Scientist: The target is a bacterial 4Fe-4S dicluster domain-containing protein: MKHIIVKPESCTGCRLCQLTCSAQNFRLNTHKSARVGIVPRFPEGYFEVHLCNQCGVCQSACLVEAILVDANGAYVIDDSKCIDCGACVDSCPQKAIFRSPASPHPYMCNLCGACVPNCAAQALSWEEER

The starting antibody Fv, numbered sequentially along its heavy (H:) and light (L:) chains, is: VH: QVQLQQSGAELVRPGTSVKISCKASGYTNDYYLIGWVKQRPGHGLEWIGDIYIDNGKTNYNEKFKGKATLTADTSSSTAYMQLSSLTSEDSAVYFCATRRSRGDYWGQGTTLTVSS VL: DIQMTQSSSSFSVSLGDRTTITCKASEDIYNVLAWFQQKPGNAPRLLISGASRLQTGVPSRFSGSGSGKDYTLSITSLQTEDVATYYCQQHFGGRWTFGGGTKLEIK

In silico complex, binder last:
Amino acid sequence: MKHIIVKPESCTGCRLCQLTCSAQNFRLNTHKSARVGIVPRFPEGYFEVHLCNQCGVCQSACLVEAILVDANGAYVIDDSKCIDCGACVDSCPQKAIFRSPASPHPYMCNLCGACVPNCAAQALSWEEER
Amino acid sequence: QVQLQQSGAELVRPGTSVKISCKASGYTNDYYLIGWVKQRPGHGLEWIGDIYIDNGKTNYNEKFKGKATLTADTSSSTAYMQLSSLTSEDSAVYFCATRRSRGDYWGQGTTLTVSS
Amino acid sequence: DIQMTQSSSSFSVSLGDRTTITCKASEDIYNVLAWFQQKPGNAPRLLISGASRLQTGVPSRFSGSGSGKDYTLSITSLQTEDVATYYCQQHFGGRWTFGGGTKLEIK
């Protein structure tokens, strides 16, 4: 099972990862529907990168067992079961479960990897096998 | 507006069974989970178990396995809790409840009195 | 199962004062924590979900905080209608447990 590794000290805040993610997953030209969060921290001048690390806390928080693991190892929400209660959003240790008008339910990284080659600062990369 | 309507109060003898109903109205396709909670006078709230209305899957508190049986009728949006082998310890108010995206809904409670 | 402990069974508090009610989980529940208010003869009313998310229609004098195992409900500027029993509840892993309740009374 491969993870996307975050090196937040490398992030420049360009948000190309968010634009790529929204285009890939929702066919939207906006950073606001992305499955990754970029949060500027002022006055310190750095960026937090909020990305699912597949820890599974959201699955344990779900009242209705709507969160499944797909073939890639990504945690995904089954919209036919989700009641949009927000428990998974509130419980995520990475703050990496998002809401937007692009989806009737919360969502998180699906491990599509589209963001990785588009991060020029190399703040996002695939974990190597160990 | 979602409402949970429970069946009325029950006065029963020890050793018998009782079945309490919880009918959801206002939504039939948007909720999946009805939980059941016991409250004795002067005591706290105790989760009994829950049931998914759409497929009948149940989760039980181990303390209530063998005591409570949860069932559902999807077509009527009604959940049921059967309590068996009743004793005075089962005398309580029983609530059904569900969570929705815009808050929780609770039934009005069903008072069960087990009296010899 | 995850046990929820409310350390105080009751408080007597003056109108207009601030009070806090605490709840401790036996293990990390990742903010999967709700606060309920119950008045005699009524079903519980959800006040706060996700440890800190205030529910619609609940006065802003109510707030929730905490993380890990330790959670707090705060009531500022206490009103007469706030006299009730307050329960915390967790559902991490799909199993609900409630604290023992804290009864709030006016001096």

Colleague: The structures and binding effects here are model predictions, so experiments might show something different.

Scientist: How do L:Asn31 to Tyr and L:Phe92 to Leu together affect affinity?

Colleague: Predicted affinity decreases. Neither design has a reliably modelled position on the target, so contacts cannot explain why. The starting design remains the parent, the best so far and the one we mutate next.

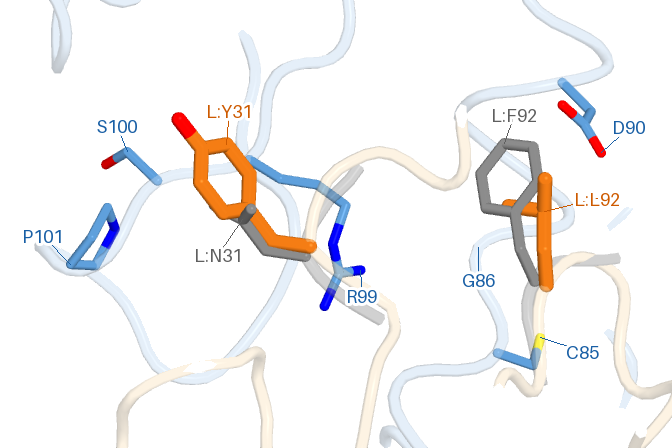
L:Phe92 to Leu and L:Asn31 to Tyr, with the old binder laid onto the new pose, old side chains gray, new ones orange, and target residues including Cys85, Asp90 and Arg99 blue. The close-ups each come from a single predicted structure, whose polar contacts are dashed; the text counts only contacts that most of the models share.

Scientist: Is binding lost with L:Tyr30 to Leu?

Colleague: Yes, it is predicted to decline. CDR-L1 trades an aromatic ring for a smaller aliphatic group, but the docking is still too uncertain to say what the ring contributes. We keep the tyrosine.

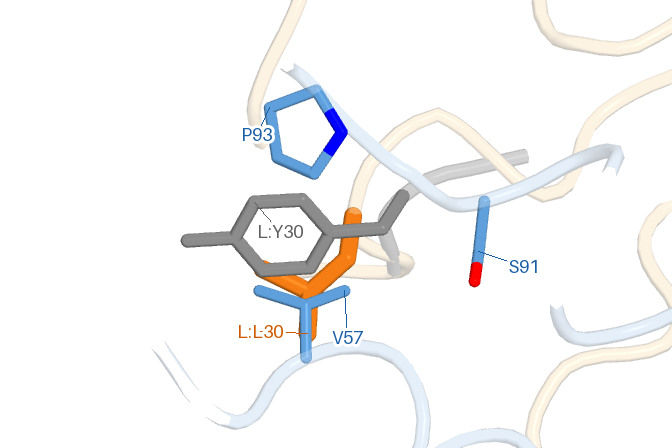
L:Tyr30 to Leu, with target Val57, Ser91 and Pro93.

Scientist: Is the H:Arg100 to Gln mutant worse at binding than the parent?

Colleague: No, it is predicted to be far better, and the antibody now takes up a defined position. The glutamine, in CDR-H3, only grazes target Ile83, so the gain may come more from removing a long, charged side chain than from that contact. This becomes the parent.

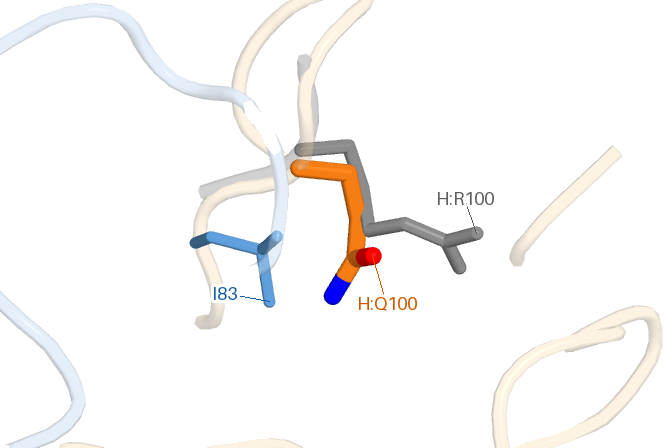
H:Arg100 to Gln, with target Ile83.

Scientist: What happens to affinity with L:Asn31 to His and L:Phe92 to His?

Colleague: Computed affinity falls sharply, and the docking becomes uncertain again. In the parent, L:Asn31 brushes target Asp90, while L:Phe92 in CDR-L3 rests against target Val57 and Ser60. A polar histidine may suit the valine poorly, though either mutation could be responsible. Neither is kept.

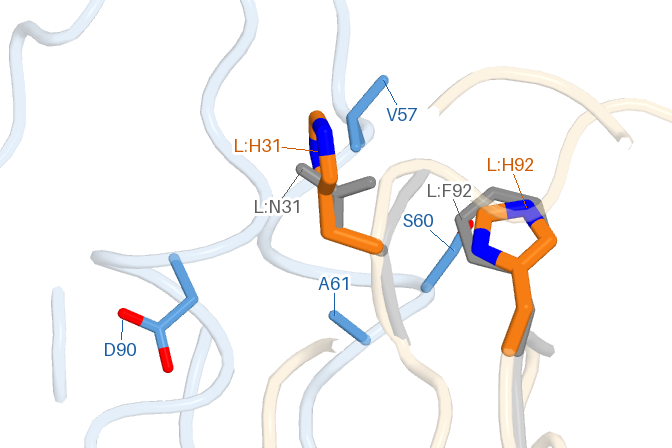
L:Phe92 to His and L:Asn31 to His, with target Val57, Ser60, Ala61 and Asp90.

Scientist: Do we lose binding with H:Ser101 to Gly, L:Tyr30 to Glu and L:Phe92 to Tyr?

Colleague: Yes, the predicted loss is large, with no dependable pose, so the parent stays. There, H:Ser101 lightly touches target Ile83, Asp84 and Cys85, L:Tyr30 lies against Val57 and Pro93, and L:Phe92 also covers Val57. A charge and a hydroxyl may be unwelcome on that nonpolar patch, and glycine may loosen CDR-H3, but the effects cannot be separated.

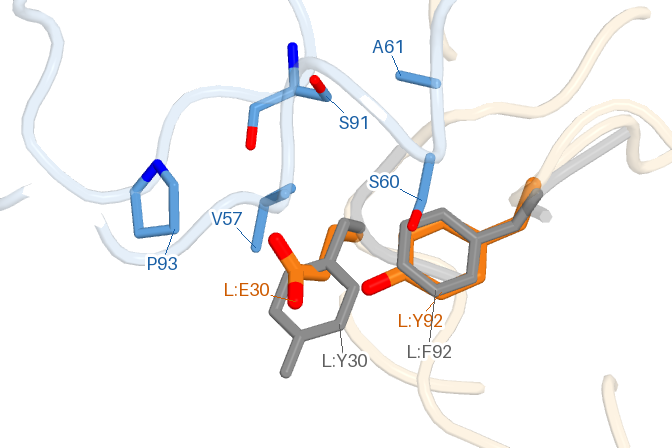
L:Tyr30 to Glu and L:Phe92 to Tyr, laid onto the parent's pose, with target Val57, Ser60 and Pro93.

Scientist: Is a mutant with H:Leu33 to Arg, L:His91 to Ile and L:Phe92 to Tyr worse than the parent?

Colleague: Yes, far worse in the prediction, and it cannot be placed reliably. The parent's L:His91 hydrogen-bonds to the backbone of target Ala61 and leans on Leu63, which H:Leu33 just reaches. Isoleucine's side chain cannot make that bond, arginine would bring charge to a hydrophobic spot, and tyrosine alters the ring on Val57. Any of these could matter, and all are dropped.

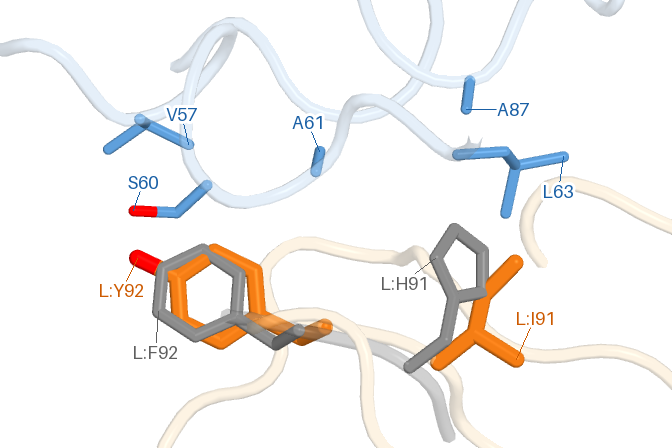
L:Phe92 to Tyr and L:His91 to Ile, with target Val57, Ser60, Ala61 and Leu63.

Scientist: Evaluate the effect of H:Tyr52 to Ser and H:Asn59 to His on affinity.

Colleague: No discernible effect is predicted. In CDR-H2, serine gives up the tyrosine's packing against target Val64 and Glu65, while H:His59 hydrogen-bonds to Glu65 where asparagine had no lasting contact. The loss and gain may cancel. The parent is unchanged.

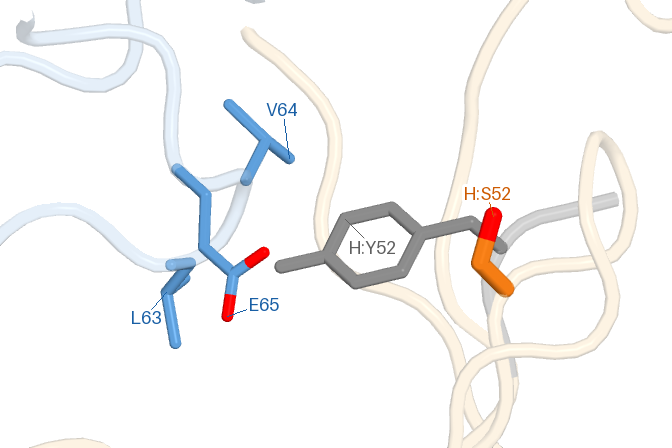
H:Tyr52 to Ser, with target Leu63, Val64 and Glu65.

Scientist: Is binding lost with H:Leu33 to Ile, H:Tyr52 to Met and H:Asn59 to Asp?

Colleague: Yes, modelled binding declines. H:Ile33 makes fuller contact with target Leu63 and reaches Ile83, H:Met52 keeps Val64 but loses Glu65, and position 59 stays out of contact. The antibody also shifts, gaining packing on target Ile83 and Ser91 but losing light-chain contacts with Pro93 and Ala61, including the L:His91 hydrogen bond. That seems a poor exchange, and we keep the parent.

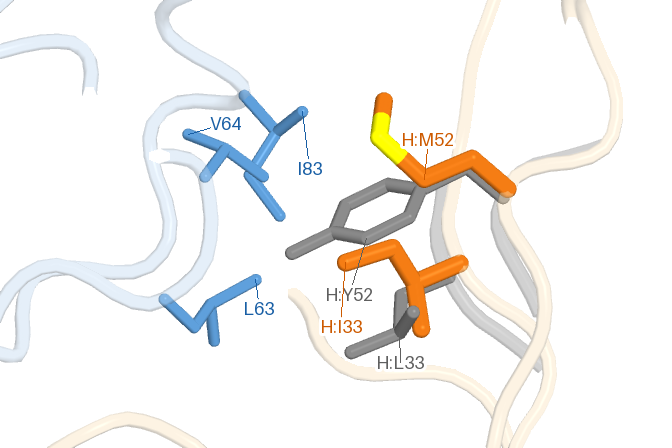
H:Tyr52 to Met and H:Leu33 to Ile, with the old binder laid onto the new pose beside target Leu63, Val64 and Ile83.

Scientist: Does the mutant with H:Arg99 to Tyr and H:Asp104 to Ser bind less well than the parent?

Colleague: No, it is expected to bind better, and both mutations carry forward. H:Tyr99 sits against target Leu63 as the arginine did, and position 104 has no stable contact before or after. An uncharged ring may be a better neighbour for leucine, but these contacts do not explain the gain or single out either mutation.

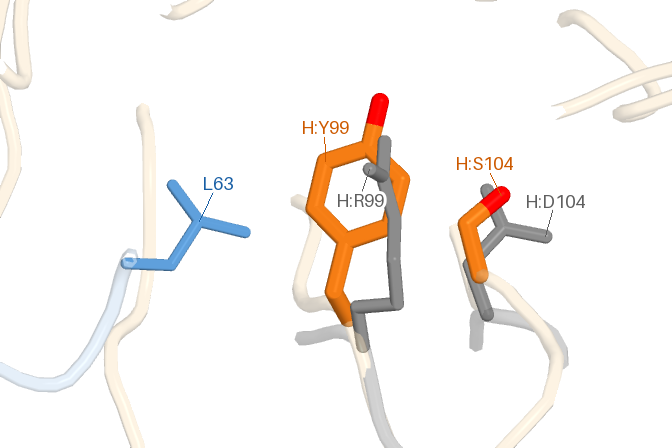
H:Arg99 to Tyr and H:Asp104 to Ser, with target Leu63.

Scientist: How does affinity respond to H:Ser101 to Gln, L:Gly93 to Asn and L:Gly94 to Arg?

Colleague: Predicted affinity is about the same. H:Gln101 and L:Asn93 retain backbone hydrogen bonds with target Ile83 and Ser60 respectively, and the asparagine adds another to Ser60. Where glycine only skimmed Ser60, L:Arg94 packs against Leu63 and Glu65, bonds to the Leu63 backbone and forms a salt bridge with Glu65. However, H:Arg102 now meets the like-charged target Arg99, and L:Asn31 loses its bond to the Asp90 backbone, perhaps offsetting the gains. The parent stays.

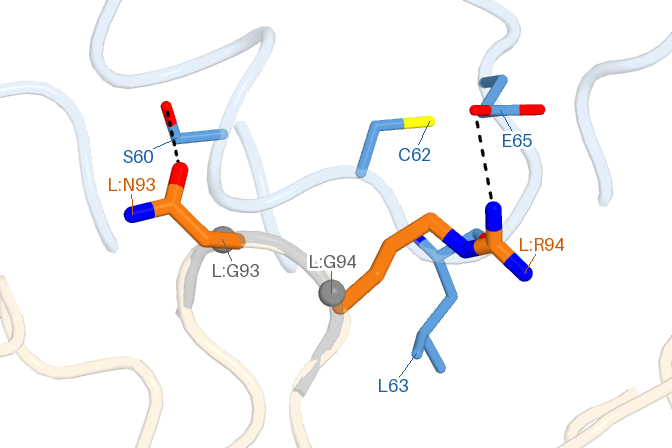
L:Gly94 to Arg and L:Gly93 to Asn, with target Ser60, Cys62, Leu63 and Glu65.

Scientist: Does L:Phe92 to Ala cost any binding?

Colleague: Yes, predicted binding drops steeply, and no clear pose remains. A methyl group presumably cannot cover target Val57 and Ser60 as the ring does. This single mutation shows that the phenylalanine itself matters, and we keep it.

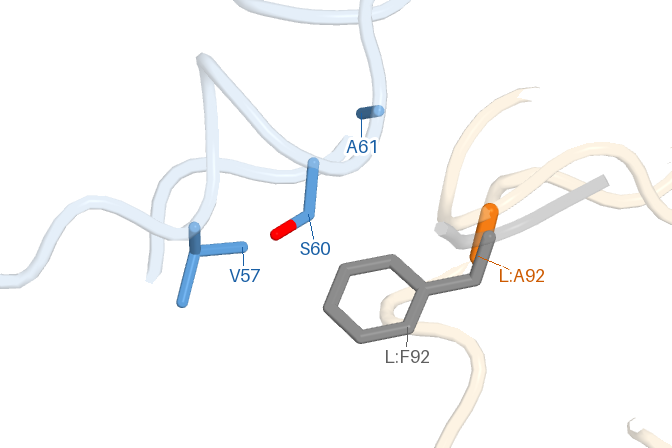
L:Phe92 to Ala, with target Val57, Ser60 and Ala61.

Scientist: Is the mutant with H:Tyr31 to Leu and L:Gly93 to Asn a poorer binder than the parent?

Colleague: No, they are predicted to be comparable. In CDR-H1, leucine loses the tyrosine's contacts with target Ser80 and Lys81, while L:Asn93 again adds a hydrogen bond to Ser60. These may balance, or both may matter little. Neither is adopted here.

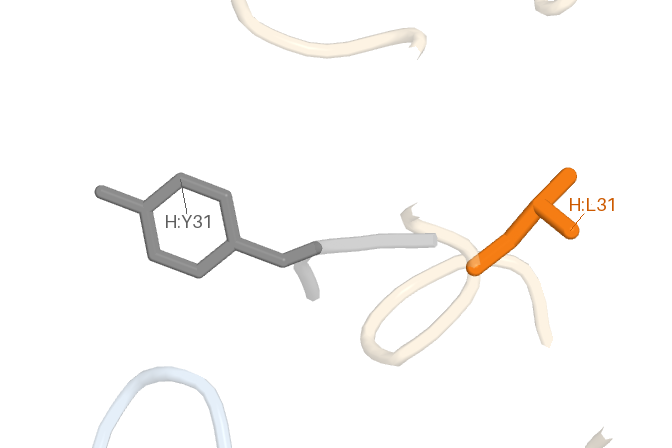
H:Tyr31 to Leu, with the old binder laid onto the new pose and no target residue close enough to draw.

Scientist: What do H:Tyr31 to Gln, H:Tyr52 to Arg and L:Gly50 to Lys do to affinity?

Colleague: They greatly reduce computed affinity and leave the docking unresolved. In the parent, H:Tyr31 covers target Ser80 and Lys81, and H:Tyr52 covers Val64 and Glu65 while bonding to the Leu63 backbone. L:Gly50 in CDR-L2 just reaches target Asp90. Positive charges might seem suited to those acids, but lost rings or added bulk may outweigh any attraction. We stay with the parent.

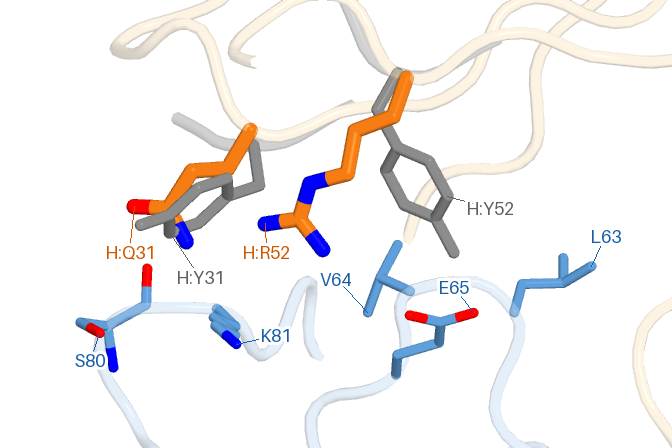
H:Tyr31 to Gln and H:Tyr52 to Arg, laid onto the parent's pose, with target Leu63, Val64, Glu65, Ser80 and Lys81.

Scientist: Is binding lost with L:Phe92 to Trp?

Colleague: Yes, a large decline is predicted. Tryptophan contacts target Ser60 and Ala61 but no longer Val57, and L:Tyr30 comes away from target Pro93. Since alanine also fares badly, the site appears to need a particular size and shape. Phenylalanine stays.

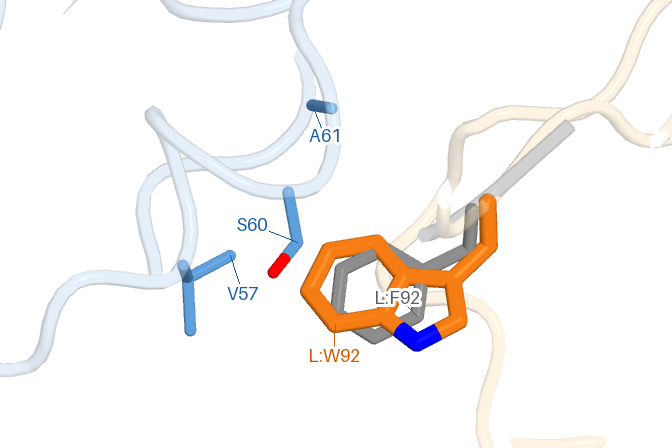
L:Phe92 to Trp, with target Val57, Ser60 and Ala61.

Scientist: Is the mutant with H:Tyr31 to Leu, H:Asp54 to Pro and L:Gly94 to Arg worse than the parent?

Colleague: No, its predicted binding is far better, and it becomes the parent. L:Arg94 replaces a glancing contact at target Ser60 with packing on Leu63 and a salt bridge to Glu65. H:Leu31 keeps target Lys81 but not Ser80, and position 54 has no steady contact either way. Elsewhere, H:Tyr27 gains packing and a hydrogen bond to the backbone at target Ile83, and H:Tyr52 bonds to the Lys81 backbone. In exchange, H:Tyr99 leaves Leu63, L:Val32 leaves Ala61, and L:Asn31 loses its Asp90 bond.

Proline may help by stiffening CDR-H2. Still, the earlier neutral mutants containing H:Leu31 or L:Arg94 carried other mutations, so no single one can take the credit.

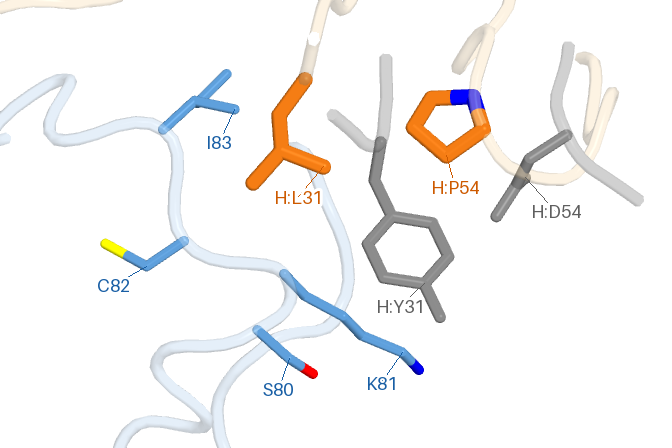
H:Tyr31 to Leu and H:Asp54 to Pro, with target Ser80, Lys81, Cys82 and Ile83.

Scientist: Evaluate the effect of H:Leu31 to Met on affinity.

Colleague: The predictions show no clear difference. Methionine trades packing on target Lys81 for faint contacts with Asp79, Ser80, Cys82 and Ile83, and H:Tyr99 regains Leu63. The position seems tolerant, and leucine stays.

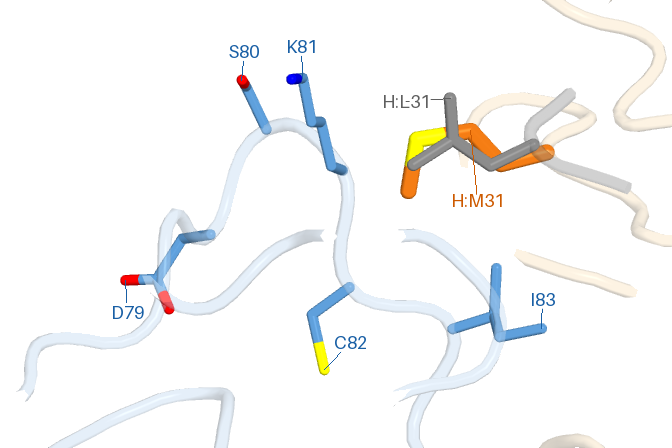
H:Leu31 to Met, with target Asp79 through Ile83.

Scientist: Which design is best overall?

Colleague: The one carrying H:Tyr31 to Leu, H:Asp54 to Pro, H:Arg99 to Tyr, H:Arg100 to Gln, H:Asp104 to Ser and L:Gly94 to Arg. It has a confidently modelled interface and is predicted to bind far better than the start. Its sequence is: VH: QVQLQQSGAELVRPGTSVKISCKASGYTNDLYLIGWVKQRPGHGLEWIGDIYIPNGKTNYNEKFKGKATLTADTSSSTAYMQLSSLTSEDSAVYFCATYQSRGSYWGQGTTLTVSS VL: DIQMTQSSSSFSVSLGDRTTITCKASEDIYNVLAWFQQKPGNAPRLLISGASRLQTGVPSRFSGSGSGKDYTLSITSLQTEDVATYYCQQHFGRRWTFGGGTKLEIK

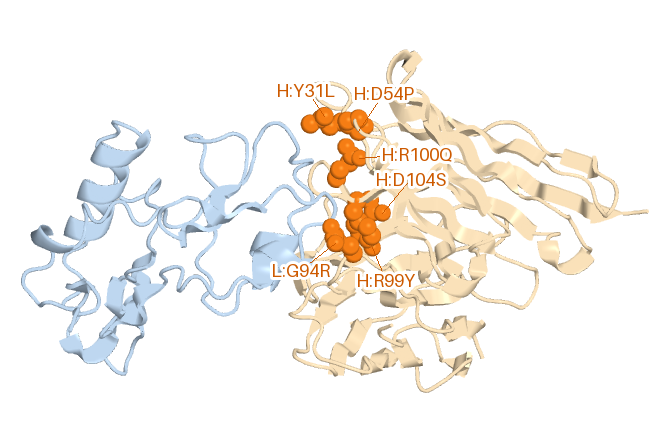
The whole final complex, with the target pale blue, the binder pale orange and side chains that differ from the start as orange spheres.

Scientist: What does this target want from a binder?

Colleague: The predictions favor aromatic cover for target Val57, with phenylalanine at L:92 extending to Ser60 and Ala61, and tyrosine at L:30 extending to Ser91 and Pro93. They also favor largely nonpolar packing around target Leu63, Val64 and Ile83, supplied by L:His91, H:Leu33, H:Tyr52 and H:Tyr27, with neutral glutamine at H:100.

Backbone hydrogen bonds tie L:Gly93 to target Ser60, and H:Ser101 and H:Arg102 to the Ile83–Asp84 stretch. In the best design, basic side chains meet the target's acids: L:Arg94 and H:Lys57 at Glu65, H:Arg102 at Asp84, and L:Arg53 at Asp90.

The predictions argue against alanine or tryptophan at L:92, leucine at L:30 and arginine at H:100. Putting charges at L:30, H:33 or H:52 also looks unfavorable, although that evidence comes only from combined mutations.